The binder covers a patch of a Bacillota glutaredoxin domain-containing protein where helices rich in acidic side chains meet loops that offer backbone groups, a tryptophan and other nonpolar residues. The binder is a 117-residue nanobody, and residues are numbered sequentially along each chain, not by an antibody scheme. All structures and binding effects here are computed, so experiments might show something different.

Target sequence: MQTRIADRKKFFKRKELHMKVVMYGTKACPDCVEAEEILKEKGIQYLYMEFSDNIGYLKRFLTLRDTNPIFDEVKENHWVGVPCFQFQDGSLSLDIDEVVKRAEEEA

Starting design: QLQLVESGGGLVQAGGSMRLSCAASGSINYSRVGWHRQAPGKQRELVAAIVRDRTDYDDSVKGRFTISRDNTKNTVYLQMNSLKVEDTAVYYCAKAKSIDGQWLYYWGQGTQVTVSS

A model of the two together, with the target as the first chain:
């Protein structure tokens, strides 16, 4: 029972694990457009949770935003907090340089 | 946490030259990085910035100051030529994260540049 459930979750986890990073953002934000161009330029495998494509992506982002202290200053200033990057281990960054650094270290 | 450490400041005579360095403890290659300065009694102002292959200079320093970057050393430089007494200030290295079109800065501690006549 537990093994069969874990196998299905592991299969879907493997598909996500080929993606080095999940990017939350929107094409209406120029910083998000630039960050995506950098990911493409560096050949970094990413999954883009673009808010205009699916309200569920925004809901996932807001859960992260509301539970992670890296957004404290963002919320204080009434900013959205994009682009936001989530690594395979679940940790977050708002800094494209950290994303590129981690991708280079895995290579 | 990213650390920025400035060096190279000091006393120089007007007309002279000086090179500032900013060593980062992590990558700065894809962020806007630059130099700001604050003179006594004035607000901190942008001097020069570099993002990827684009540079931006305050009008008061164009043609005299040059920003450059060594990506292999995570270091940003400010070459200051033809220095004037008006260039006297504390110079701060800064890295900016761009979030929602806004700048969130990491700042260095600053290095004093004093230009004597």
């Amino acid at each position: 029972m537990q093994t069969r459930i874990a196998d299905r979750k592991k299969f879907f986890k493997r598909k996500e694990l080929h993606m080095k990073v999940v990017m939350y953002g929107t094409k209406a934000c120029p910083d998000c457009v630039e960050a995506e161009e950098i990911l493409k330029e560096k050949g970094i495998q990413y999954l883009y949770m673009e808010f205009s494509d699916n309200i569920g992506y925004l809901k996932r982002f807001l859960t992260l935003r509301d539970t992670n202290p890296i957004f404290d200053e963002v919320k204080e200033n009434h900013w959205v907090g994009v682009p936001c990057f989530q690594f395979q281990d679940g940790s977050l960054s708002l800094d494209i340089d950290e994303v590129v650094k981690r991708a280079e270290e895995e290579a | 946490q990213l650390q920025l450490v400035e060096s190279g400041g000091g006393l120089v005579q007007a007309g002279g030259s000086m090179r500032l360095s900013c060593a980062a403890s992590g990558s700065i290659n894809y962020s806007r990085v630059g130099w700001h300065r604050q003179a006594p009694g004035k607000q901190r102002e942008l001097v020069a910035a570099i993002v990827r292959d684009r540079t931006d200079y305050d009008d008061s320093v164009k043609g005299r100051f040059t920003i450059s970057r060594d990506n292999t050393k995570n270091t940003v430089y400010l070459q200051m030529n033809s220095l004037k007494v008006e260039d006297t200030a504390v110079y701060y290295c800064a890295k900016a994260k761009s979030i929602d079109g806004q700048w969130l800065y990491y700042w260095g501690q600053g290095t004093q540049v004093t230009v004597s006549s």

At the start, CDR1 gathers around target Asp97, binder Arg52 and Arg54 in CDR2 pair with target Glu41 and Glu34, and CDR3 lies along the target's loops. Each round makes replacements in the running best, initially this design, and only improvements are carried forward.

## Round 1: N29K and S98N

Binder Asn29 in CDR1 makes a backbone hydrogen bond to target Asp97, while Ser98 in CDR3 touches and hydrogen-bonds to target Asp31. Against the running best, the pair is predicted to bind worse. The variant cannot be placed reliably on the target, so no contacts explain the loss.

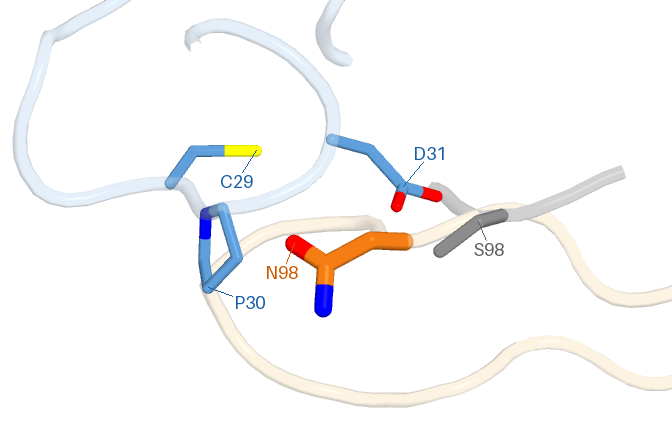
S98N near target Cys29, Pro30 and Asp31, with the old side chain gray, the new one orange and target residues blue. In every panel, a dashed line is a polar contact in that particular model; only those that persist from model to model count as bonds in the text.

## Round 2: N29H and S31A

Binder Asn29 and Ser31 both hydrogen-bond to target Asp97, the former through its backbone. Set against the running best, the variant shows inferior computed binding. Its pose is uncertain. Alanine lacks the serine hydroxyl, a plausible cost, but the histidine may also contribute.

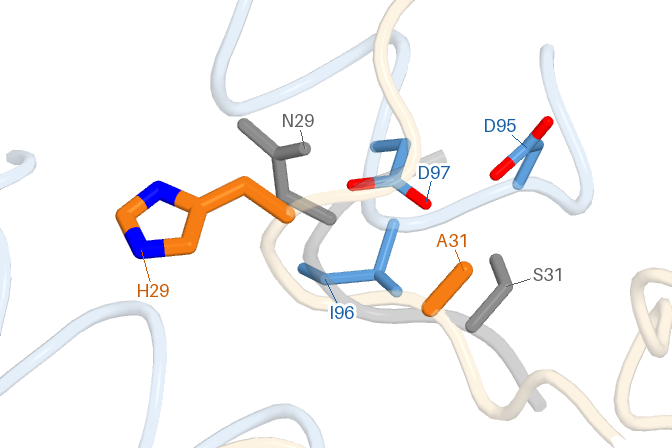
S31A and N29H beside target Asp95, Ile96 and Asp97.

## Round 3: S31H and G101H

Binder Ser31 hydrogen-bonds to target Asp97, and the backbone of Gly101 in CDR3 bonds to target Asp31. The predicted change in binding is a large decrease. No dependable structure emerges, though either ring could crowd a place that holds a small residue.

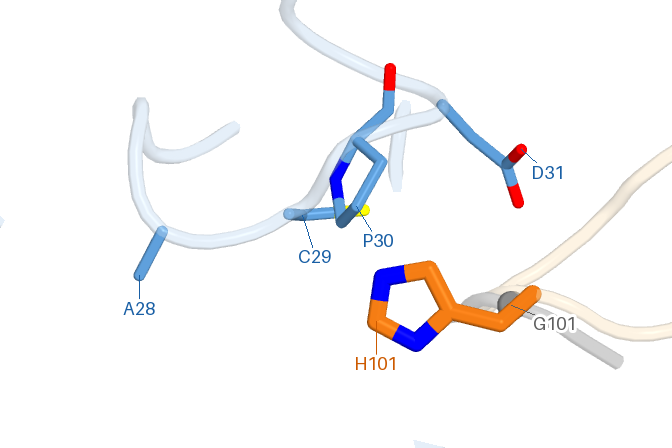
G101H with target Ala28, Cys29, Pro30 and Asp31.

## Round 4: W103Y

Binder Trp103 in CDR3 only grazes target Trp79. Introducing W103Y increases predicted affinity, and the variant becomes the running best.

Tyrosine is just as peripheral, but neighbouring Leu104 now rests against target Trp79, while binder Ser98 loses its hydrogen bond to target Asp31. The smaller ring may help indirectly, by letting the loop settle differently.

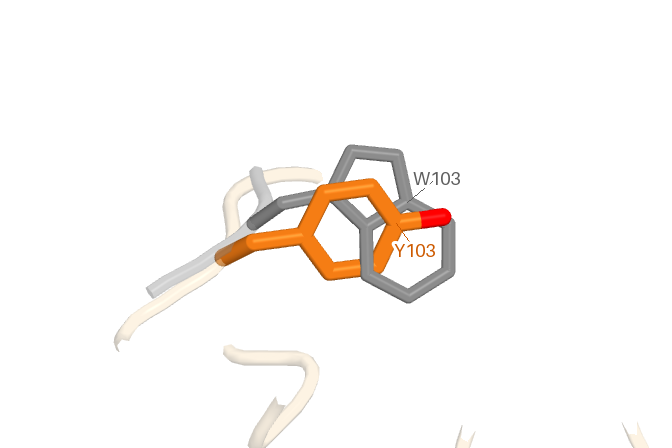
W103Y, with no target residue close enough to be drawn.

## Round 5: Y30V and S98R

Binder Tyr30 in CDR1 lies against target Ile38, Lys42, Ile96 and Val100, and binder Ser98 touches target Asp31. Bearing both replacements, the binder is expected to bind less strongly.

Val30 keeps the backbone bond to target Asp97 and touches that residue and Ile96, but loses the rest of the patch. Arg98 gains a salt bridge to target Asp31. The new charge pair may be too little to repay the loss of the ring's reach.

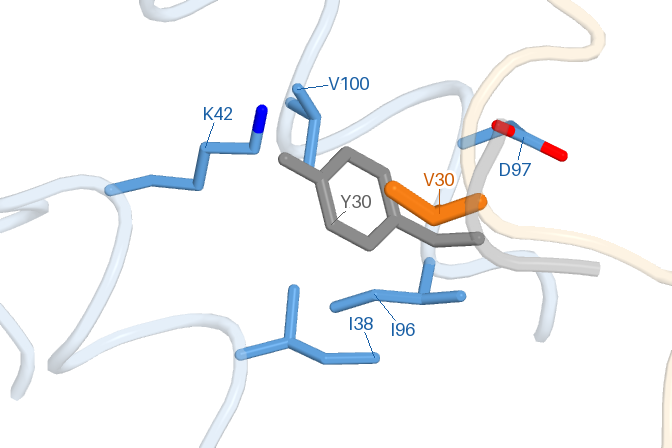
Y30V among target Ile38, Lys42, Ile96, Asp97 and Val100.

## Round 6: Q102V

Binder Gln102 in CDR3 leans on target Trp79. Compared with the running best, Q102V is predicted to be worse. Valine still touches the tryptophan, and binder Ser98 regains its hydrogen bond to target Asp31, so the contacts leave the decline unexplained. The position may prefer a polar amide.

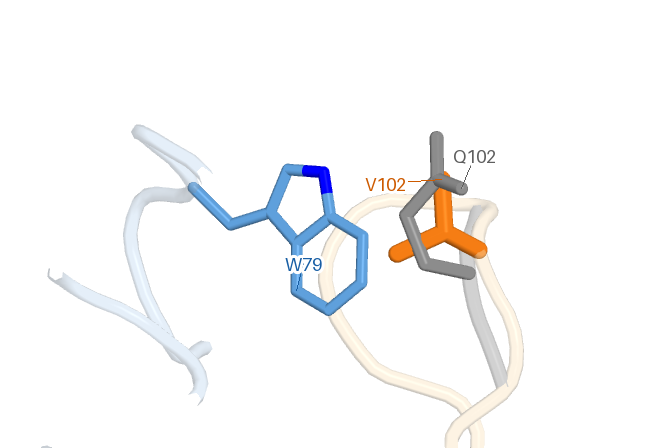
Q102V beside target Trp79.

## Round 7: S31H

Binder Ser31, a hydrogen-bond partner of target Asp97, is replaced alone. Set against the running best, the variant is far inferior in modelled binding. It has no trustworthy pose, but this replacement is enough by itself for a large loss. A hydroxyl probably fits beside the carboxylate where an imidazole ring cannot.

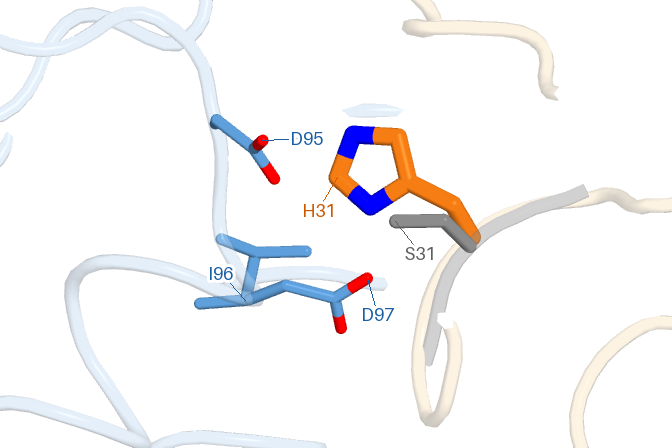
S31H near target Asp95, Ile96 and Asp97.

## Round 8: Q102P

Proline replaces binder Gln102, which sits against target Trp79. The computed effect on binding is a decrease.

Pro102 keeps that contact, and binder Arg52 and Asp100 gain packing against target Ile38 and Val82, respectively. However, binder Ile99 leaves target Val74 and Gly81, and binder Gly101 loses its bond to target Asp31. Proline's constrained backbone probably distorts the surrounding loop.

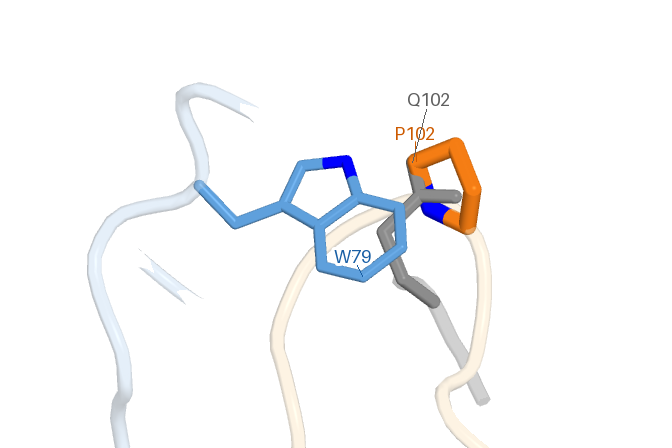
Q102P beside target Trp79.

## Round 9: I99V and Q102N

In CDR3, Ile99 contacts target Val74, Gly81 and Leu94, and Gln102 contacts target Trp79. Introducing the two shorter side chains greatly increases predicted affinity, and both are carried forward.

Val99 gives up target Val74. Asn102 stays against target Trp79 and adds a hydrogen bond to it, while binder Asp100 gains packing against target Val82. The shorter amide seems better placed for bonding, although this round cannot separate the two replacements.

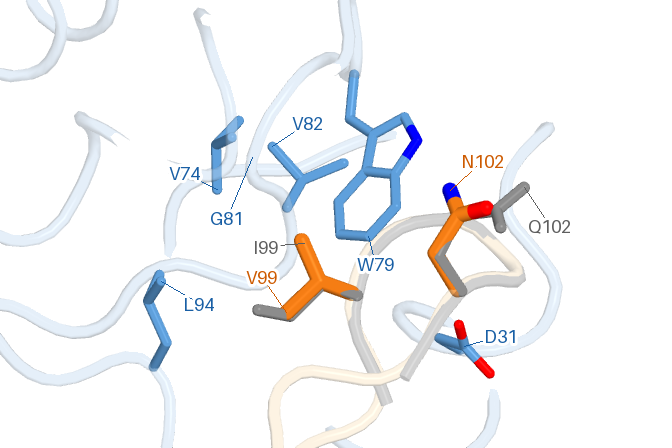
I99V and Q102N with target Asp31, Val74, Trp79, Gly81, Val82 and Leu94.

## Round 10: Y30F and S31M

Binder Tyr30 covers target Ile38, Lys42 and Val100, and binder Ser31 hydrogen-bonds to target Asp97. With these replacements, the binder is predicted to bind much less strongly.

Phe30 preserves the ring's contacts. Met31 reaches target Ile96 but bonds to target Asp97 only through its backbone, which makes the loss of the small serine hydroxyl the likelier cause.

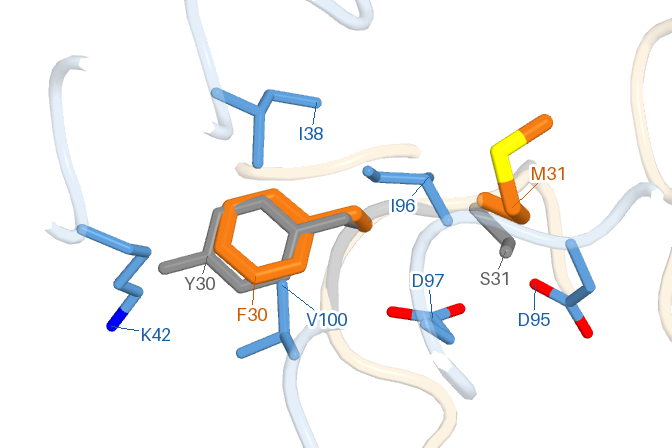
Y30F and S31M among target Ile38, Lys42, Asp95, Ile96, Asp97 and Val100.

## Round 11: Y30V and Y103L

Binder Tyr30 spans target Ile38, Lys42 and Val100, whereas binder Tyr103 just brushes target Trp79. Relative to the running best, the prediction is far worse.

Val30 touches target Ile96, Asp97 and Val100 but again misses Ile38 and Lys42, and Leu103 makes no lasting contact. This fits a need for a ring at binder position 30, though either replacement could contribute.

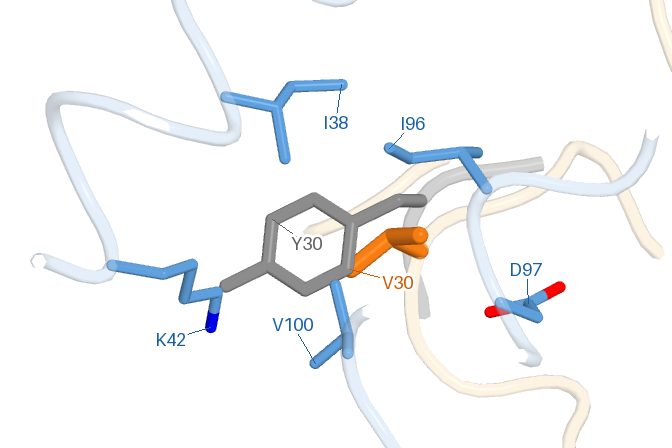
Y30V with target Ile38, Lys42, Ile96, Asp97 and Val100.

## Round 12: V99L and D100R

Binder Val99 touches target Gly81 and Leu94. Next to it in CDR3, Asp100 hydrogen-bonds to the backbone of target Val80, Gly81 and Val82. Set against the running best, the variant has inferior predicted binding.

Both residues move, Leu99 to target Asp31, Glu34, Ala35 and Ile96, and Arg100 to target Pro30 and Asp31. Nearby CDR3 contacts are lost, while binder Arg52 gains a salt bridge to target Glu34. Arginine cannot accept hydrogen bonds as a carboxylate does, which may drive the rearrangement.

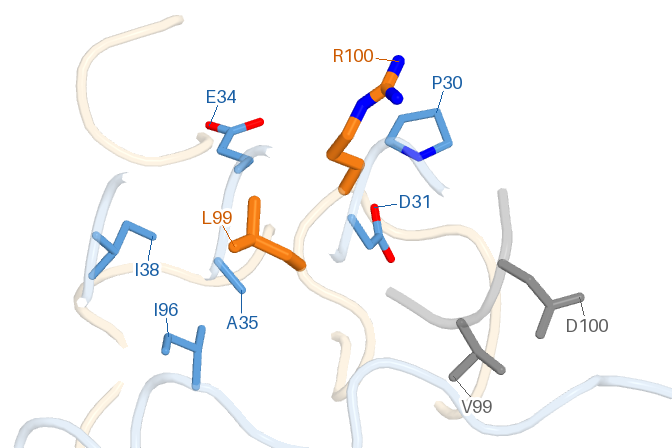
D100R and V99L near target Pro30, Asp31, Glu34, Ala35, Ile38 and Ile96, with the old binder laid onto the new pose.

## Round 13: S98A and V99I

Binder Ser98 rests on target Asp31, and binder Val99 on target Gly81 and Leu94. The predicted change in binding is essentially none, so the running best stays.

Ala98 and Ile99 keep the same partners. Unless opposing effects cancel, this hydroxyl is dispensable and either branched residue serves, which points to Asn102 as the main source of the gain in round 9.

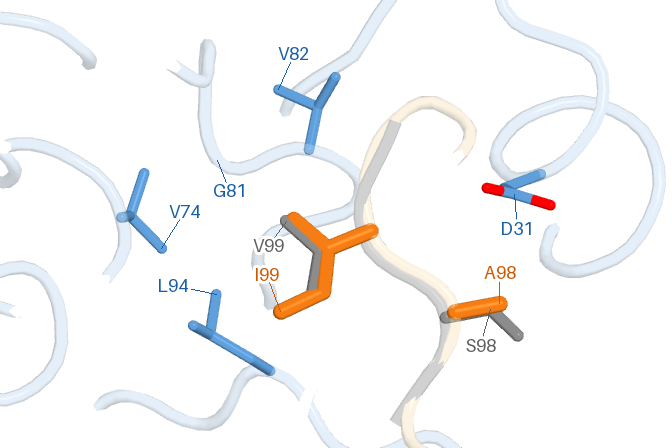
V99I and S98A with target Asp31, Val74, Gly81, Val82 and Leu94.

## Round 14: S31K and D100T

Binder Ser31 bonds to target Asp97, and binder Asp100 to the target backbone from Val80 to Val82. Introducing this pair sharply decreases computed affinity. The binding geometry is unresolved. Lysine may be too long despite its complementary charge, and threonine lacks the carboxylate, but their shares of the loss are unknown.

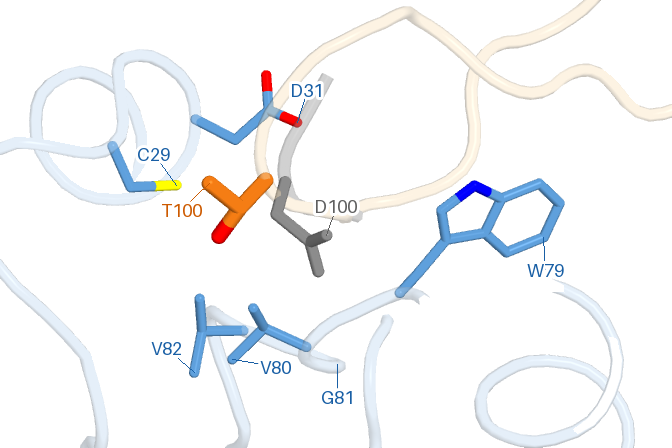
D100T near target Cys29, Asp31 and Trp79 through Val82.

## Round 15: S27V

Binder Ser27 in CDR1 touches and hydrogen-bonds to target Asp97. Bearing S27V, the binder is expected to bind about as strongly, and the replacement is not kept. Valine loses the bond but lies against target Asp97 and Lys101, so added packing may offset a modest polar loss.

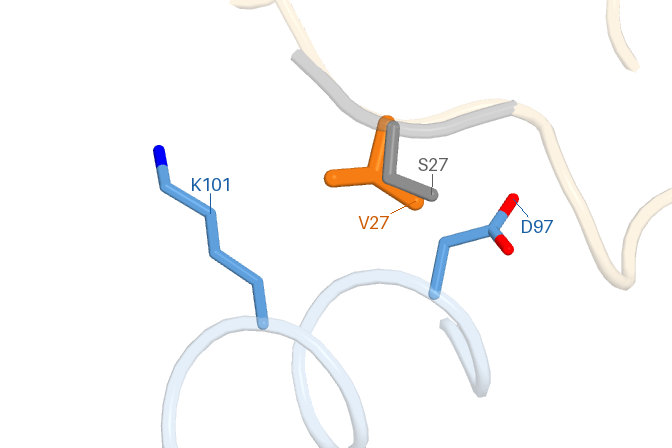
S27V beside target Asp97 and Lys101.

## Round 16: D100M

Binder Asp100 uses its side chain to bond to the backbone of target Val80, Gly81 and Val82, and its own backbone to bond to target Asp31 and Val82. Against the running best, D100M is predicted to be far worse.

Methionine contacts target Cys29, Val80 and Val82, but of the hydrogen bonds keeps only the backbone pairing with Val82. Nonpolar packing apparently cannot stand in for a carboxylate that accepts bonds from a row of backbone amides.

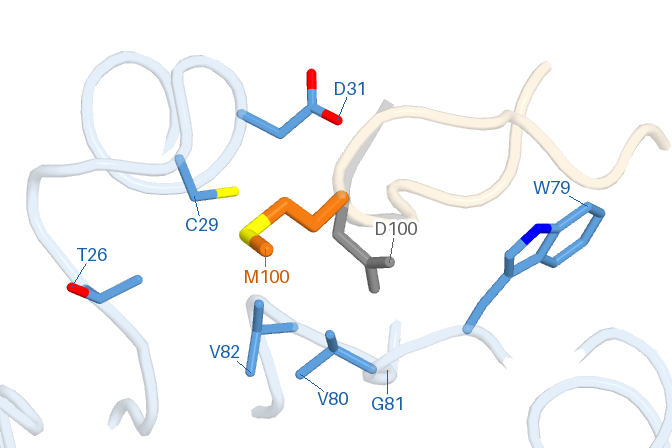
D100M among target Thr26, Cys29, Asp31 and Trp79 through Val82.

## Round 17: D100Y and N102Y

Binder Asp100 engages the target backbone from Val80 to Val82, and binder Asn102 hydrogen-bonds to target Trp79. Set against the running best, the variant shows far inferior computed binding. No reliable pose is available, but two bulky rings plausibly fit poorly where short polar side chains meet this loop.

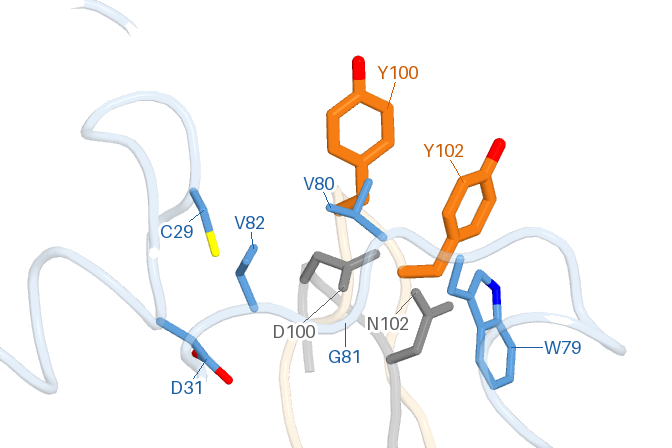
D100Y and N102Y near target Cys29, Asp31 and Trp79 through Val82.

## Round 18: S31M and R54I

Binder Ser31 bonds to target Asp97, and Arg54 in CDR2 forms a salt bridge with target Glu34. The modelled change in binding is a decrease.

Met31 again touches target Ile96 and bonds to target Asp97 only by its backbone. Ile54 finds no stable partner, and binder Ser98 trades packing for a hydrogen bond at target Asp31. Either lost side-chain interaction with the acidic surface could account for the decline.

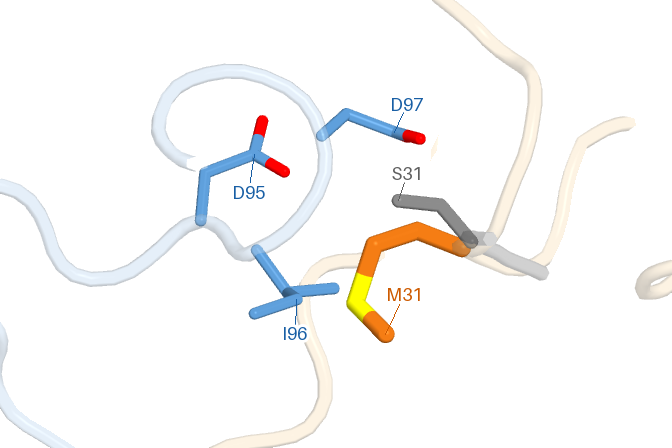
S31M with target Asp95, Ile96 and Asp97.

## Round 19: Y30F and K97L

Binder Tyr30 lies on target Ile38, Lys42 and Val100, and Lys97 in CDR3 lies along target Leu94 and Asp95. Introducing both replacements increases predicted affinity, giving a new running best.

Phe30 and Leu97 keep those partners, while binder Val99 loses touch with target Leu94, so the contacts show no obvious gain. Both side chains serve mainly for packing, and less polar versions may be cheaper to bury. Neither is tested alone.

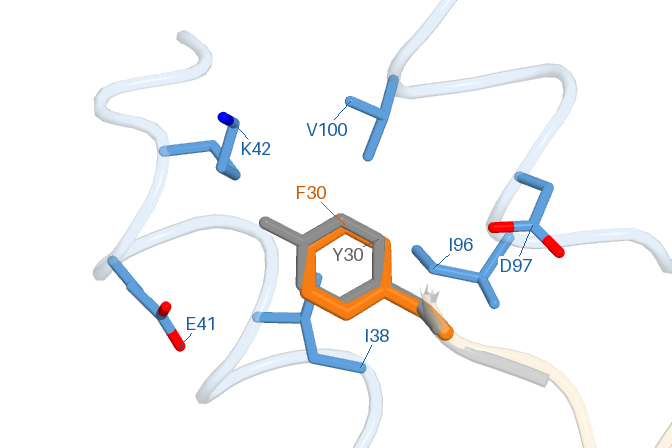
Y30F among target Ile38, Glu41, Lys42, Ile96, Asp97 and Val100.

## What the predictions favor

The best design overall comes from round 19. It carries Y30F, K97L, I99V, Q102N and W103Y, has a confidently modelled interface, and is predicted to bind far better than the start.

Final design: QLQLVESGGGLVQAGGSMRLSCAASGSINFSRVGWHRQAPGKQRELVAAIVRDRTDYDDSVKGRFTISRDNTKNTVYLQMNSLKVEDTAVYYCAKALSVDGNYLYYWGQGTQVTVSS

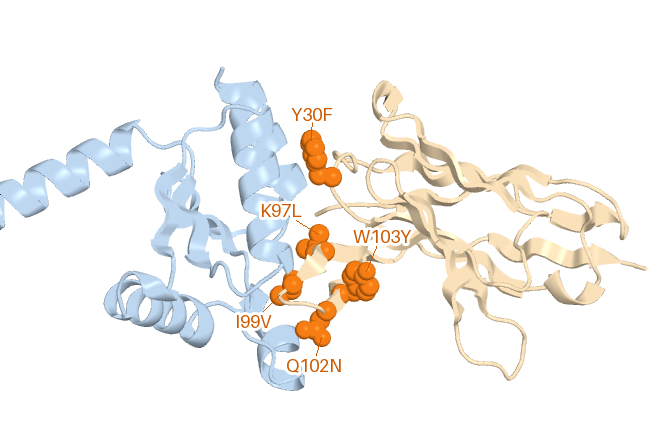
The final complex, with the target pale blue, the binder pale orange and side chains that differ from the start as orange spheres.

The predictions favor two compact polar anchors on the binder: Asp100 against the target backbone from Val80 to Val82, and Ser31 against target Asp97. Every variant that replaces either fares worse. They also favor an aromatic ring at binder position 30, reaching target Ile38, Lys42 and Val100, and a short amide at position 102, bonding to target Trp79. Tyrosine is preferred to tryptophan at binder position 103, and Leu97 does well together with Phe30.

The best design retains salt bridges from binder Arg52, Arg54 and Lys95 to target Glu41, Glu34 and the Asp95/Asp97 pair, respectively, though none is tested in isolation. Binder positions 27, 98 and 99 appear to tolerate modest changes. On the binder, the predictions argue against bulk at 31, losing the carboxylate at 100, shrinking the ring at 30 to valine, and valine or proline at 102. Although the target surface is acidic, no variant that adds a lysine or arginine improves predicted binding.